# Designing a minibinder against a hemerythrin domain protein

A tryptophan, with its broad, flat indole ring, sits among charged and nonpolar side chains on a helical face of the target, a hemerythrin domain-containing protein from Betaproteobacteria. The binder is an 82-residue miniprotein that lays its first and third helices against this face. Every structure and binding effect described here is predicted, and none has been measured.

Target sequence: MRALKASVNFDALDILHREIHLHLDRLHSLAHQIEADGVDTAAQHEAGSIESFFSSHARKHHLEEETRVFPSLLASRNLDLVGTVHRLRQDHGWIEEDWLCLAPQLRAMAMGSTWIDLAEFQHNAQVFIALCREHLAIEDTLVYPEAKARQSDARHAG

Starting binder: SREERRRRFLELQEEFNEVKEEFKTSDDDDAIIKKVEEILEEIKKHFPPPDHRRLYIRFAHLEFQAKRRKKRKEEEKEEEEQ

The two are predicted to dock like this:
């Protein structure tokens, strides 16, 4: 009897990626709204919702990828794939650190604070969004398709 | 060479962590800015676009933070001198 290895639920991961894309779009829209109209009550609620989503999901998602998705790809003889996955793993650290800068600003907005450096917020949001979008694009178009194919081949070979 | 670029990329990732820690523990914003600008020029010169963009974004963000901290210190000093 073969030792059981839990297969990755890529449907759940794909759903979470769609949710991440939506929240990045919402963060982008929030930053533009604040530039035009300041931090009104709608912006306060939106900041809280966005903060809650990323704080609840980002690290857990990255850990799941690092423990369940990336390892089989890192064992590949395809050096370009391995290099890409190493870069994606580094992105997780940077995304999480950038989030630690951005999250207090969003929490302060949610509470109605007036001390927030809005120029710094705009910059922090732009950096976070750009990194996350590029990261997700590579995962969605290259890494997840490859991981899905390898998981499918392994099940059919057994 | 490709292997040399991969090695240098990893070195720059570690150097980013070191400069970021220096930023947290040092008040010398000009030293941080100068160091980051030198690294940004190396990145532009030696790396293909995917690695170039990611490394560039990281160091450019750190430079922004250092310049912002420097500006706040200058504003505080001007207010005290009034």
């Amino acid at each position: 009897m073969r030792a059981l290895k839990a297969s990755v639920n890529f449907d759940a991961l794909d759903i979470l990626h769609r949710e991440i894309h939506l929240h990045l779009d919402r963060l982008h829209s929030l930053a533009h709204q604040i530039e035009a109209d300041g931090v009104d009550t709608a912006a306060q609620h939106e900041a809280g919702s966005i903060e809650s989503f990323f704080s609840s999901h980002a690290r857990k998602h990255h850990l799941e990828e690092e423990t369940r998705v990336f390892p089989s790809l890192l064992a590949s003889r395809n050096l370009d794939l391995v290099g890409t996955v190493h870069r994606l793993r580094q992105d997780h650290g940077w995304i999480e650190e950038d989030w630690l800068c951005l999250a207090p600003q969003l929490r302060a907005m949610a509470m109605g604070s007036t001390w927030i450096d809005l120029a710094e917020f705009q910059h922090n949001a732009q950096v976070f969004i750009a990194l996350c979008r590029e990261h997700l694009a590579i995962e969605d178009t290259l890494v997840y398709p490859e991981a899905k194919a390898r998981q499918s081949d392994a099940r059919h070979a057994g | 060479s490709r292997e040399e670029r991969r090695r240098r990329f990893l070195e720059l990732q570690e150097e980013f962590n070191e400069v970021k820690e220096e930023f947290k523990t040092s008040d010398d914003d000009d030293a941080i800015i100068k160091k980051v600008e030198e690294i940004l020029e190396e990145i532009k010169k030696h790396f293909p676009p995917p690695d170039h963009r990611r490394l560039y974004i990281r160091f450019a963000h750190l430079e922004f933070q250092a310049k912002r901290r420097k500006k706040r210190k200058e504003e505080e000093k001007e207010e005290e001198e009034q």

Each variant is made from, and compared with, the best design so far, called the working design. All swaps are in the binder, and every residue mentioned with a number of 79 or higher belongs to the target.

1. R2K and H61N replace Arg2, which forms a salt bridge with the target's Asp80, and His61, which hydrogen-bonds to His123 and rests on Val127. The modeled complex suggests that the pair greatly loosens binding, so the starting design stays. No reliable placement of the binder emerges, leaving no contacts to explain the loss.

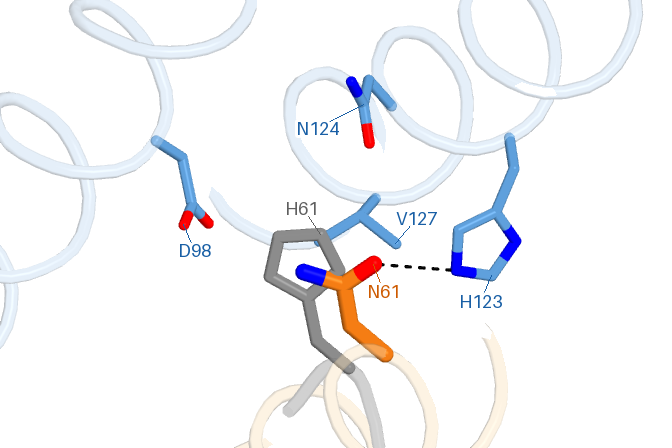
H61N near the target's Asp98, His123, Asn124 and Val127, with the old side chain gray, the new one orange and target residues blue. In every panel, a dashed line is a polar contact in that particular model; a bond that most other predictions lack is treated as absent in the text.

2. R2A and H61Q alter the same residues, the partners of Asp80 and of His123 and Val127. Once these swaps are made, the predicted interaction is undermined, and both are dropped. Again the binder's placement is uncertain. An amide may be a poor substitute for the histidine ring, but neither variant separates that from the change at position 2.

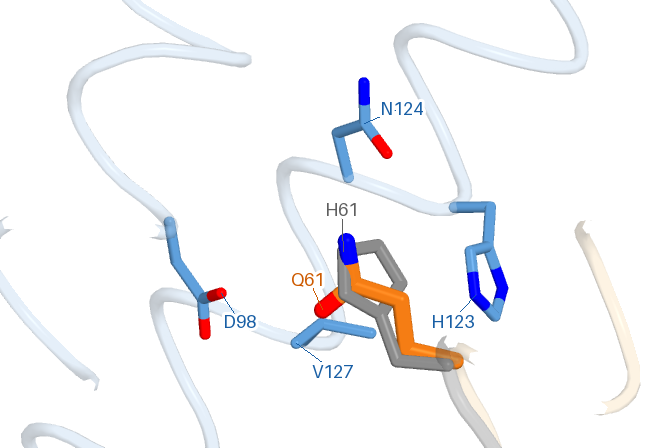
H61Q with the target's Asp98, His123, Asn124 and Val127.

3. L10M changes a leucine with no lasting target contact, and Q13A shortens a glutamine lying against Gln90 and Trp94. Probably, the pair leaves the binder holding the target more tightly, and this becomes the working design. Met10 makes no lasting contact either, while Ala13 still touches Trp94 and the binder's Asn17 gains a hydrogen bond to it. A smaller side chain may let helix 1 settle against the indole.

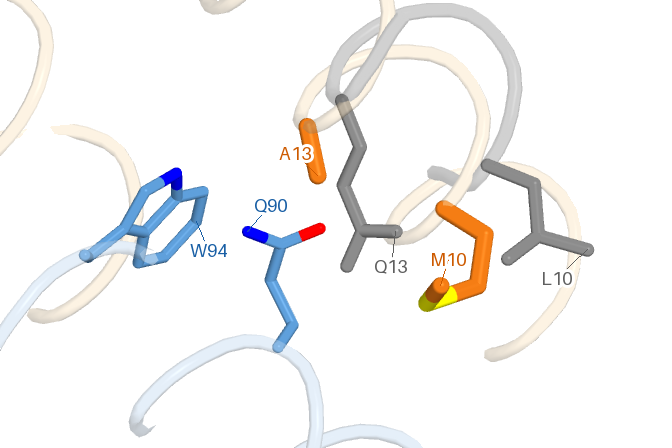
Q13A and L10M with the target's Gln90 and Trp94.

4. R6L and R58V replace two arginines. Arg6 contacts Leu79 and Gly83 and pairs with Asp80, while Arg58 lies on Trp94 and pairs with Asp98. The model suggests tighter binding, and both swaps are kept. Leu6 now covers Gly83, His86 and Arg87, Val58 meets Trp94 and Leu131, and the binder's Phe9 reaches Trp94. Buried nonpolar surface seems to outweigh the lost salt bridges, which often contribute little when exposed to water.

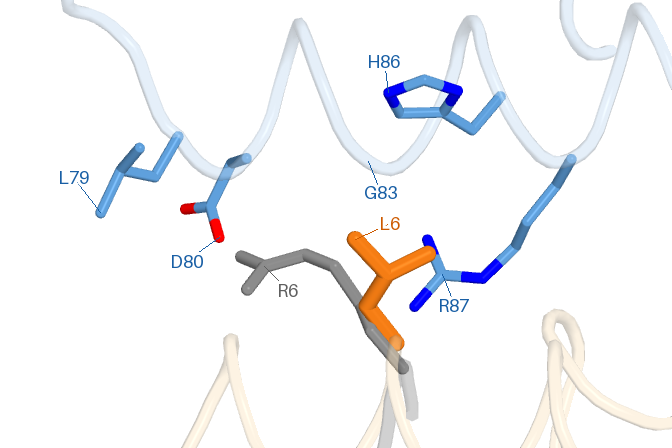
R6L with the target's Leu79, Asp80, Gly83, His86 and Arg87.

5. R54Q and L55W change neighbors in helix 3. Arg54 forms a salt bridge with Asp91 and lies along Leu131 and Glu134, and Leu55 touches Trp94. With both swaps, the predicted interaction is badly undermined, and they are discarded. Gln54 keeps only a hydrogen bond to Asp91, and Trp55 meets Trp94 while Phe9 loses it. Shorter reach at 54, crowding at 55, or both could be responsible.

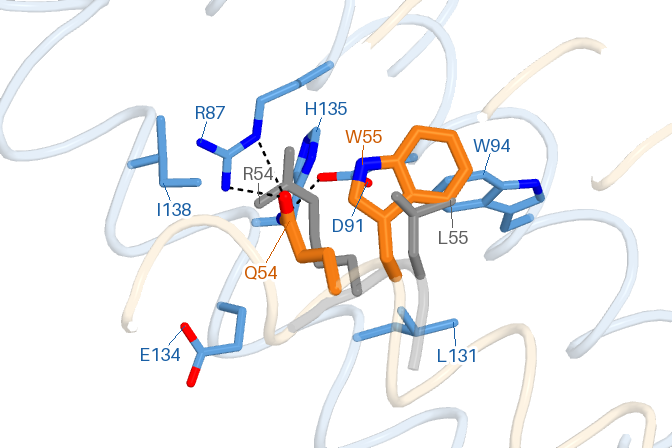
R54Q and L55W with the target's Arg87, Asp91, Trp94, Leu131, Glu134, His135 and Ile138.

6. R5K, V19L, E63A and R68K come together. Arg5 grazes Asp80 and Arg87, Val19 and Glu63 have no regular target partners, and Arg68 pairs with Asp117 in a target loop. The set probably leaves the binder binding more tightly, and it is carried forward. Lys68 keeps the salt bridge, Lys5 brushes Arg87, and Leu19 and Ala63 remain off the interface. These contacts do not explain the gain.

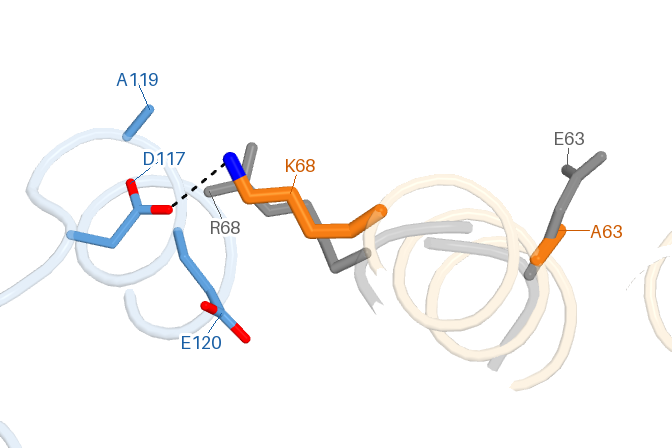
R68K and E63A with the target's Asp117, Ala119 and Glu120.

7. I57V removes one methyl group from Ile57, which sits against Ala130 and Leu131. The modeled complex suggests much looser binding, so isoleucine stays. Val57 keeps Leu131 but trades Ala130 for Val127, and the binder's Arg53 no longer rests against Glu134. This lone swap implies that the nonpolar patch needs a close fit.

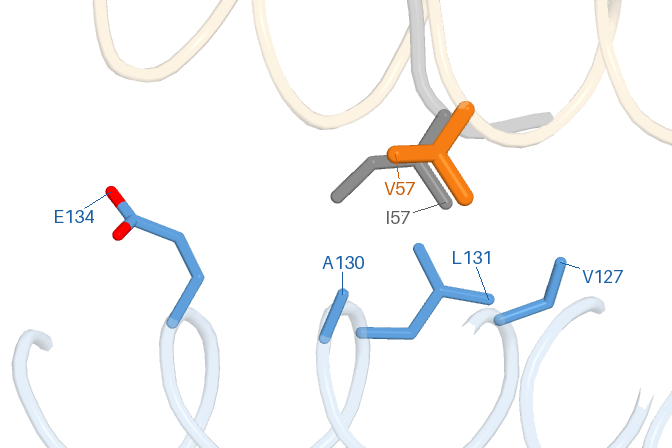
I57V with the target's Val127, Ala130, Leu131 and Glu134.

8. N17D and L55F act on residues around Trp94, which Asn17 hydrogen-bonds to and Leu55 now only skims. Once they are made, the predicted interaction is weakened, and the working design stands. Asp17 keeps the hydrogen bond and Phe55 lies against the indole, but Leu6 loses Arg87 and Arg54 loses Glu134. The cost may come from a shift elsewhere in the interface.

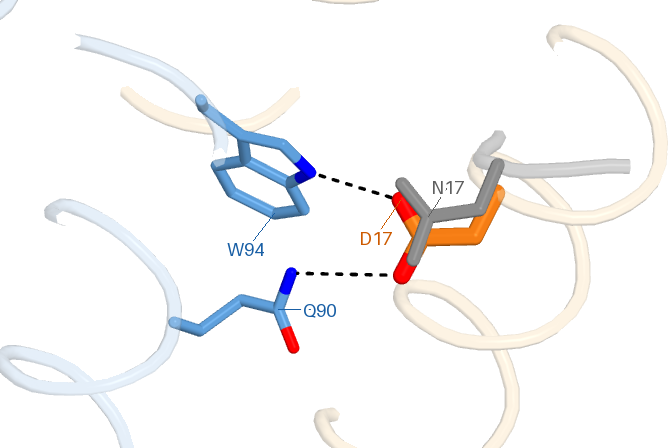
N17D with the target's Gln90 and Trp94.

9. F16L replaces a ring resting on Trp94, and R53Y replaces an arginine that lies against Glu134 and pairs with its charge. The binder probably binds about as tightly, and the swaps are not adopted. Leu16 and Tyr53 keep the same partners, Ile57 adds Val127, and Asn17 loses its hydrogen bond. The Glu134 salt bridge looks dispensable, unless opposing effects cancel.

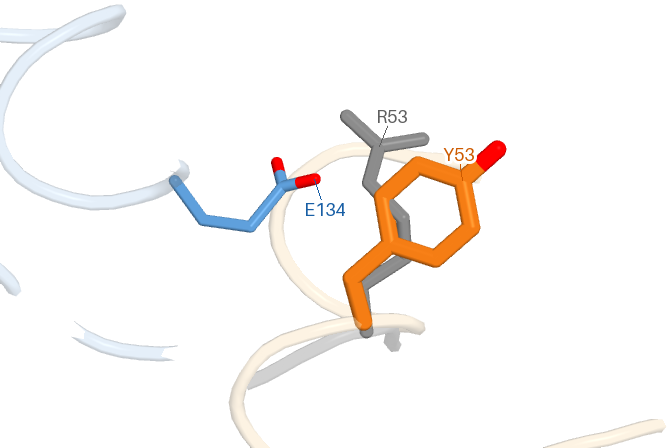
R53Y with the target's Glu134.

10. R54A and F64Y replace Arg54, which pairs with Asp91 and extends over Leu131, Glu134 and Ile138, and Phe64, which leans on His123. The model suggests that the pair loosens binding, and it is set aside. Tyr64 keeps His123, but Ala54 touches only Trp94, and the binder's Leu6 and Asp51 stop resting on Arg87. Losing the long side chain at 54 is the likelier cause.

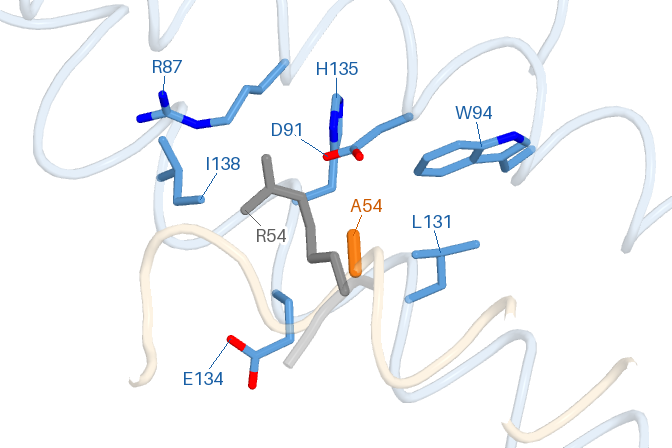
R54A with the target's Arg87, Asp91, Trp94, Leu131, Glu134, His135 and Ile138.

11. R54W alone puts an indole where arginine spans Asp91, Leu131, Glu134 and Ile138. With this swap, the predicted interaction is severely undermined, so Arg54 stays. The model finds no convincing arrangement for the complex. A wide, rigid ring may not fit where a slender chain does.

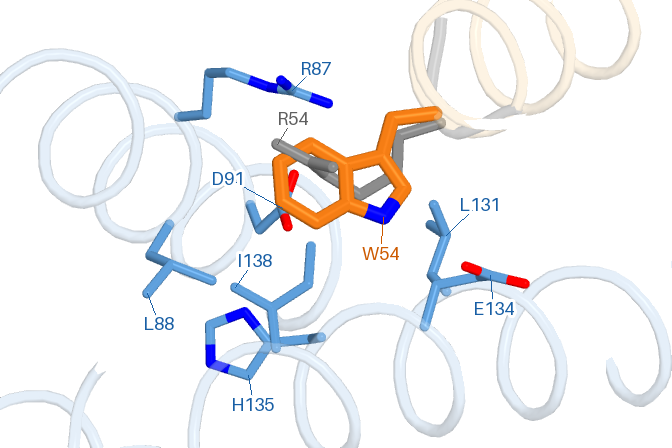
R54W with the target's Arg87, Leu88, Asp91, Leu131, Glu134, His135 and Ile138.

12. L6F enlarges the leucine over Gly83, His86 and Arg87, and R54M replaces the arginine paired with Asp91. Binding probably stays about as tight, and the working design is unchanged. Phe6 covers Gly83 and His86, while Met54 follows much of arginine's path across Asp91, Leu131 and Glu134. Length and flexibility may matter more than charge at 54, although Phe6 could mask a loss.

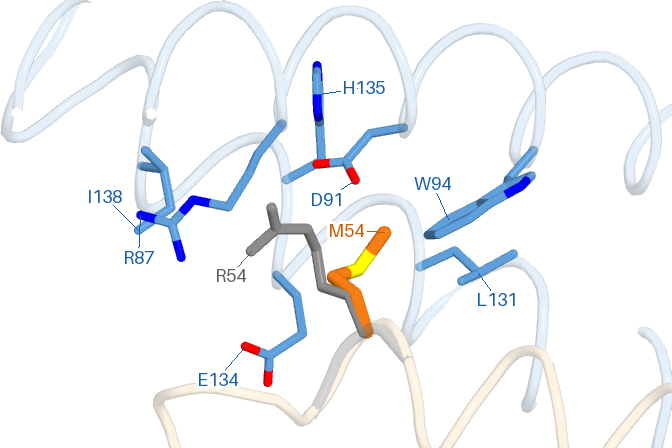
R54M with the target's Arg87, Asp91, Trp94, Leu131, Glu134, His135 and Ile138.

13. H61K and Q65K replace His61, which hydrogen-bonds to His123 and touches Asn124 and Val127, and Gln65, which just reaches Cys101. The modeled complex suggests far looser binding, and neither is kept. Lys65 remains marginal, while Lys61 keeps Val127 but leaves His123 for a salt bridge with Asp98. That charge pair apparently cannot replace the histidine's fit.

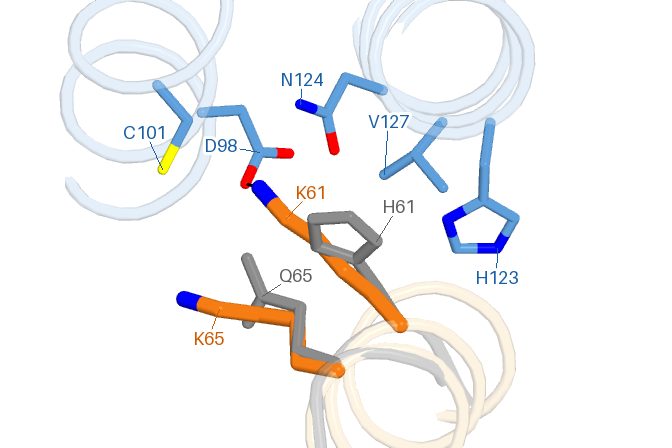
H61K and Q65K with the target's Asp98, Cys101, His123, Asn124 and Val127.

14. N17I replaces the asparagine hydrogen-bonded to Trp94, and I57K the isoleucine on Ala130 and Leu131. Once both are made, the predicted interaction is greatly weakened, and they are dropped. No dependable binding geometry results. Burying a charge against the nonpolar patch is a plausible cause, though Ile17 may contribute.

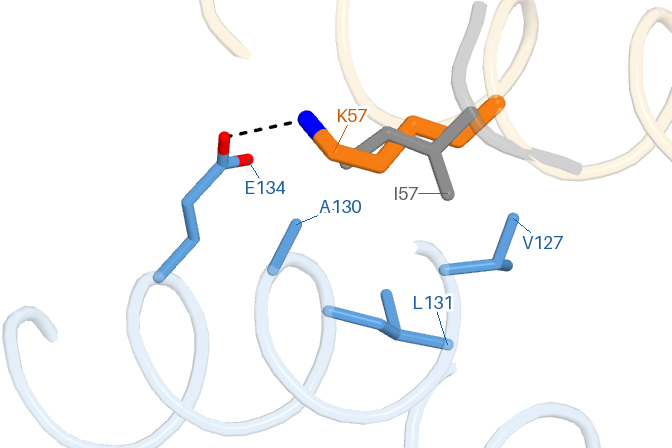
I57K with the target's Val127, Ala130, Leu131 and Glu134.

15. F64T replaces the ring that leans on His123. It probably leaves the binder binding less tightly, so Phe64 stays. Thr64 still touches His123, and the binder's Arg54 moves near the similarly charged Arg87. Threonine offers less surface and suits helices less well, and either could account for the loss.

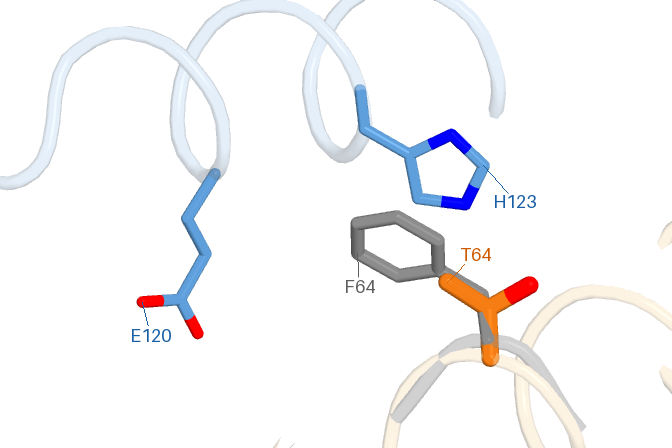
F64T with the target's Glu120 and His123.

16. R2A removes the arginine paired with Asp80, and N17D changes the asparagine hydrogen-bonded to Trp94. The model suggests that the pair tightens binding, and it becomes the working design. Ala2 nestles against Leu79 and Asp80, the binder's Glu3 reaches Leu79, and Asp17 only brushes Trp94. The start of helix 1 may now approach more closely. In hindsight, His61 is the likelier source of the loss in variant 2.

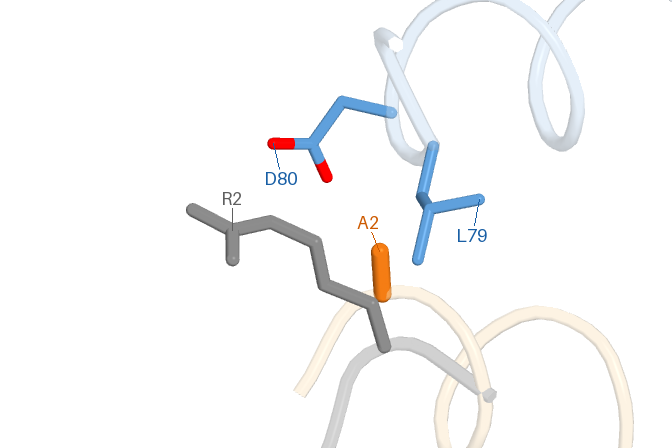
R2A with the target's Leu79 and Asp80.

17. L55F alone enlarges the leucine that skims Trp94. With this swap, the predicted interaction is strengthened, and Phe55 is kept. Its ring lies against the indole, plausibly adding aromatic contact, while Arg54 shifts from Leu131 and Glu134 toward Arg87. This sequence differs from variant 8 only by R2A, so a swap's value can evidently depend on distant residues.

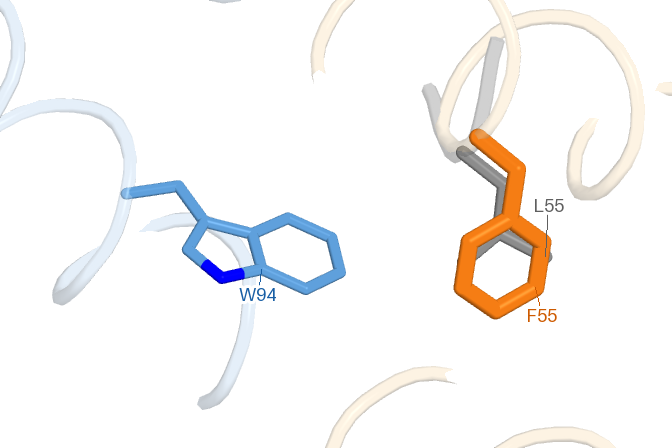
L55F with the target's Trp94.

Variant 17 is the best design overall, with a confidently modeled interface and far better predicted binding than the start.

Final binder: SAEEKLRRFMELAEEFDELKEEFKTSDDDDAIIKKVEEILEEIKKHFPPPDHRRFYIVFAHLAFQAKKRKKRKEEEKEEEEQ

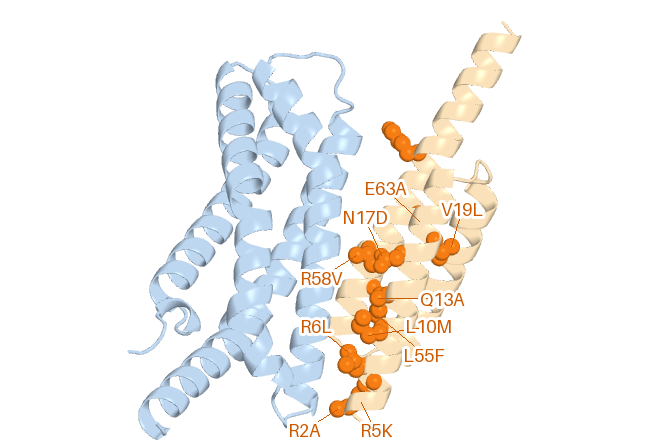
The whole final complex, with the target pale blue, the binder pale orange and side chains that differ from the start as orange spheres.

The predictions favor a binder that surrounds the target's Trp94 with nonpolar side chains: Phe9, Phe16 and Phe55, alongside the smaller Ala13 and Val58. Near Leu79 to His86, they favor Ala2 and Leu6 over arginines, though both arrived with other swaps. Along helix 3, they favor a long, flexible residue at 54 over Asp91, isoleucine at 57 against Ala130 and Leu131, histidine at 61 bonded to His123, and phenylalanine at 64 beside it.

Salt bridges from the binder's Lys20, Asp51, Arg53 and Lys68 to Glu97, Arg87, Glu134 and Asp117 complete the modeled interface, but close fit generally appears to count for more than extra charge pairs. The predictions argue against shortening or charging position 57, putting a short or bulky residue at 54, replacing His61, or giving up the ring at 64.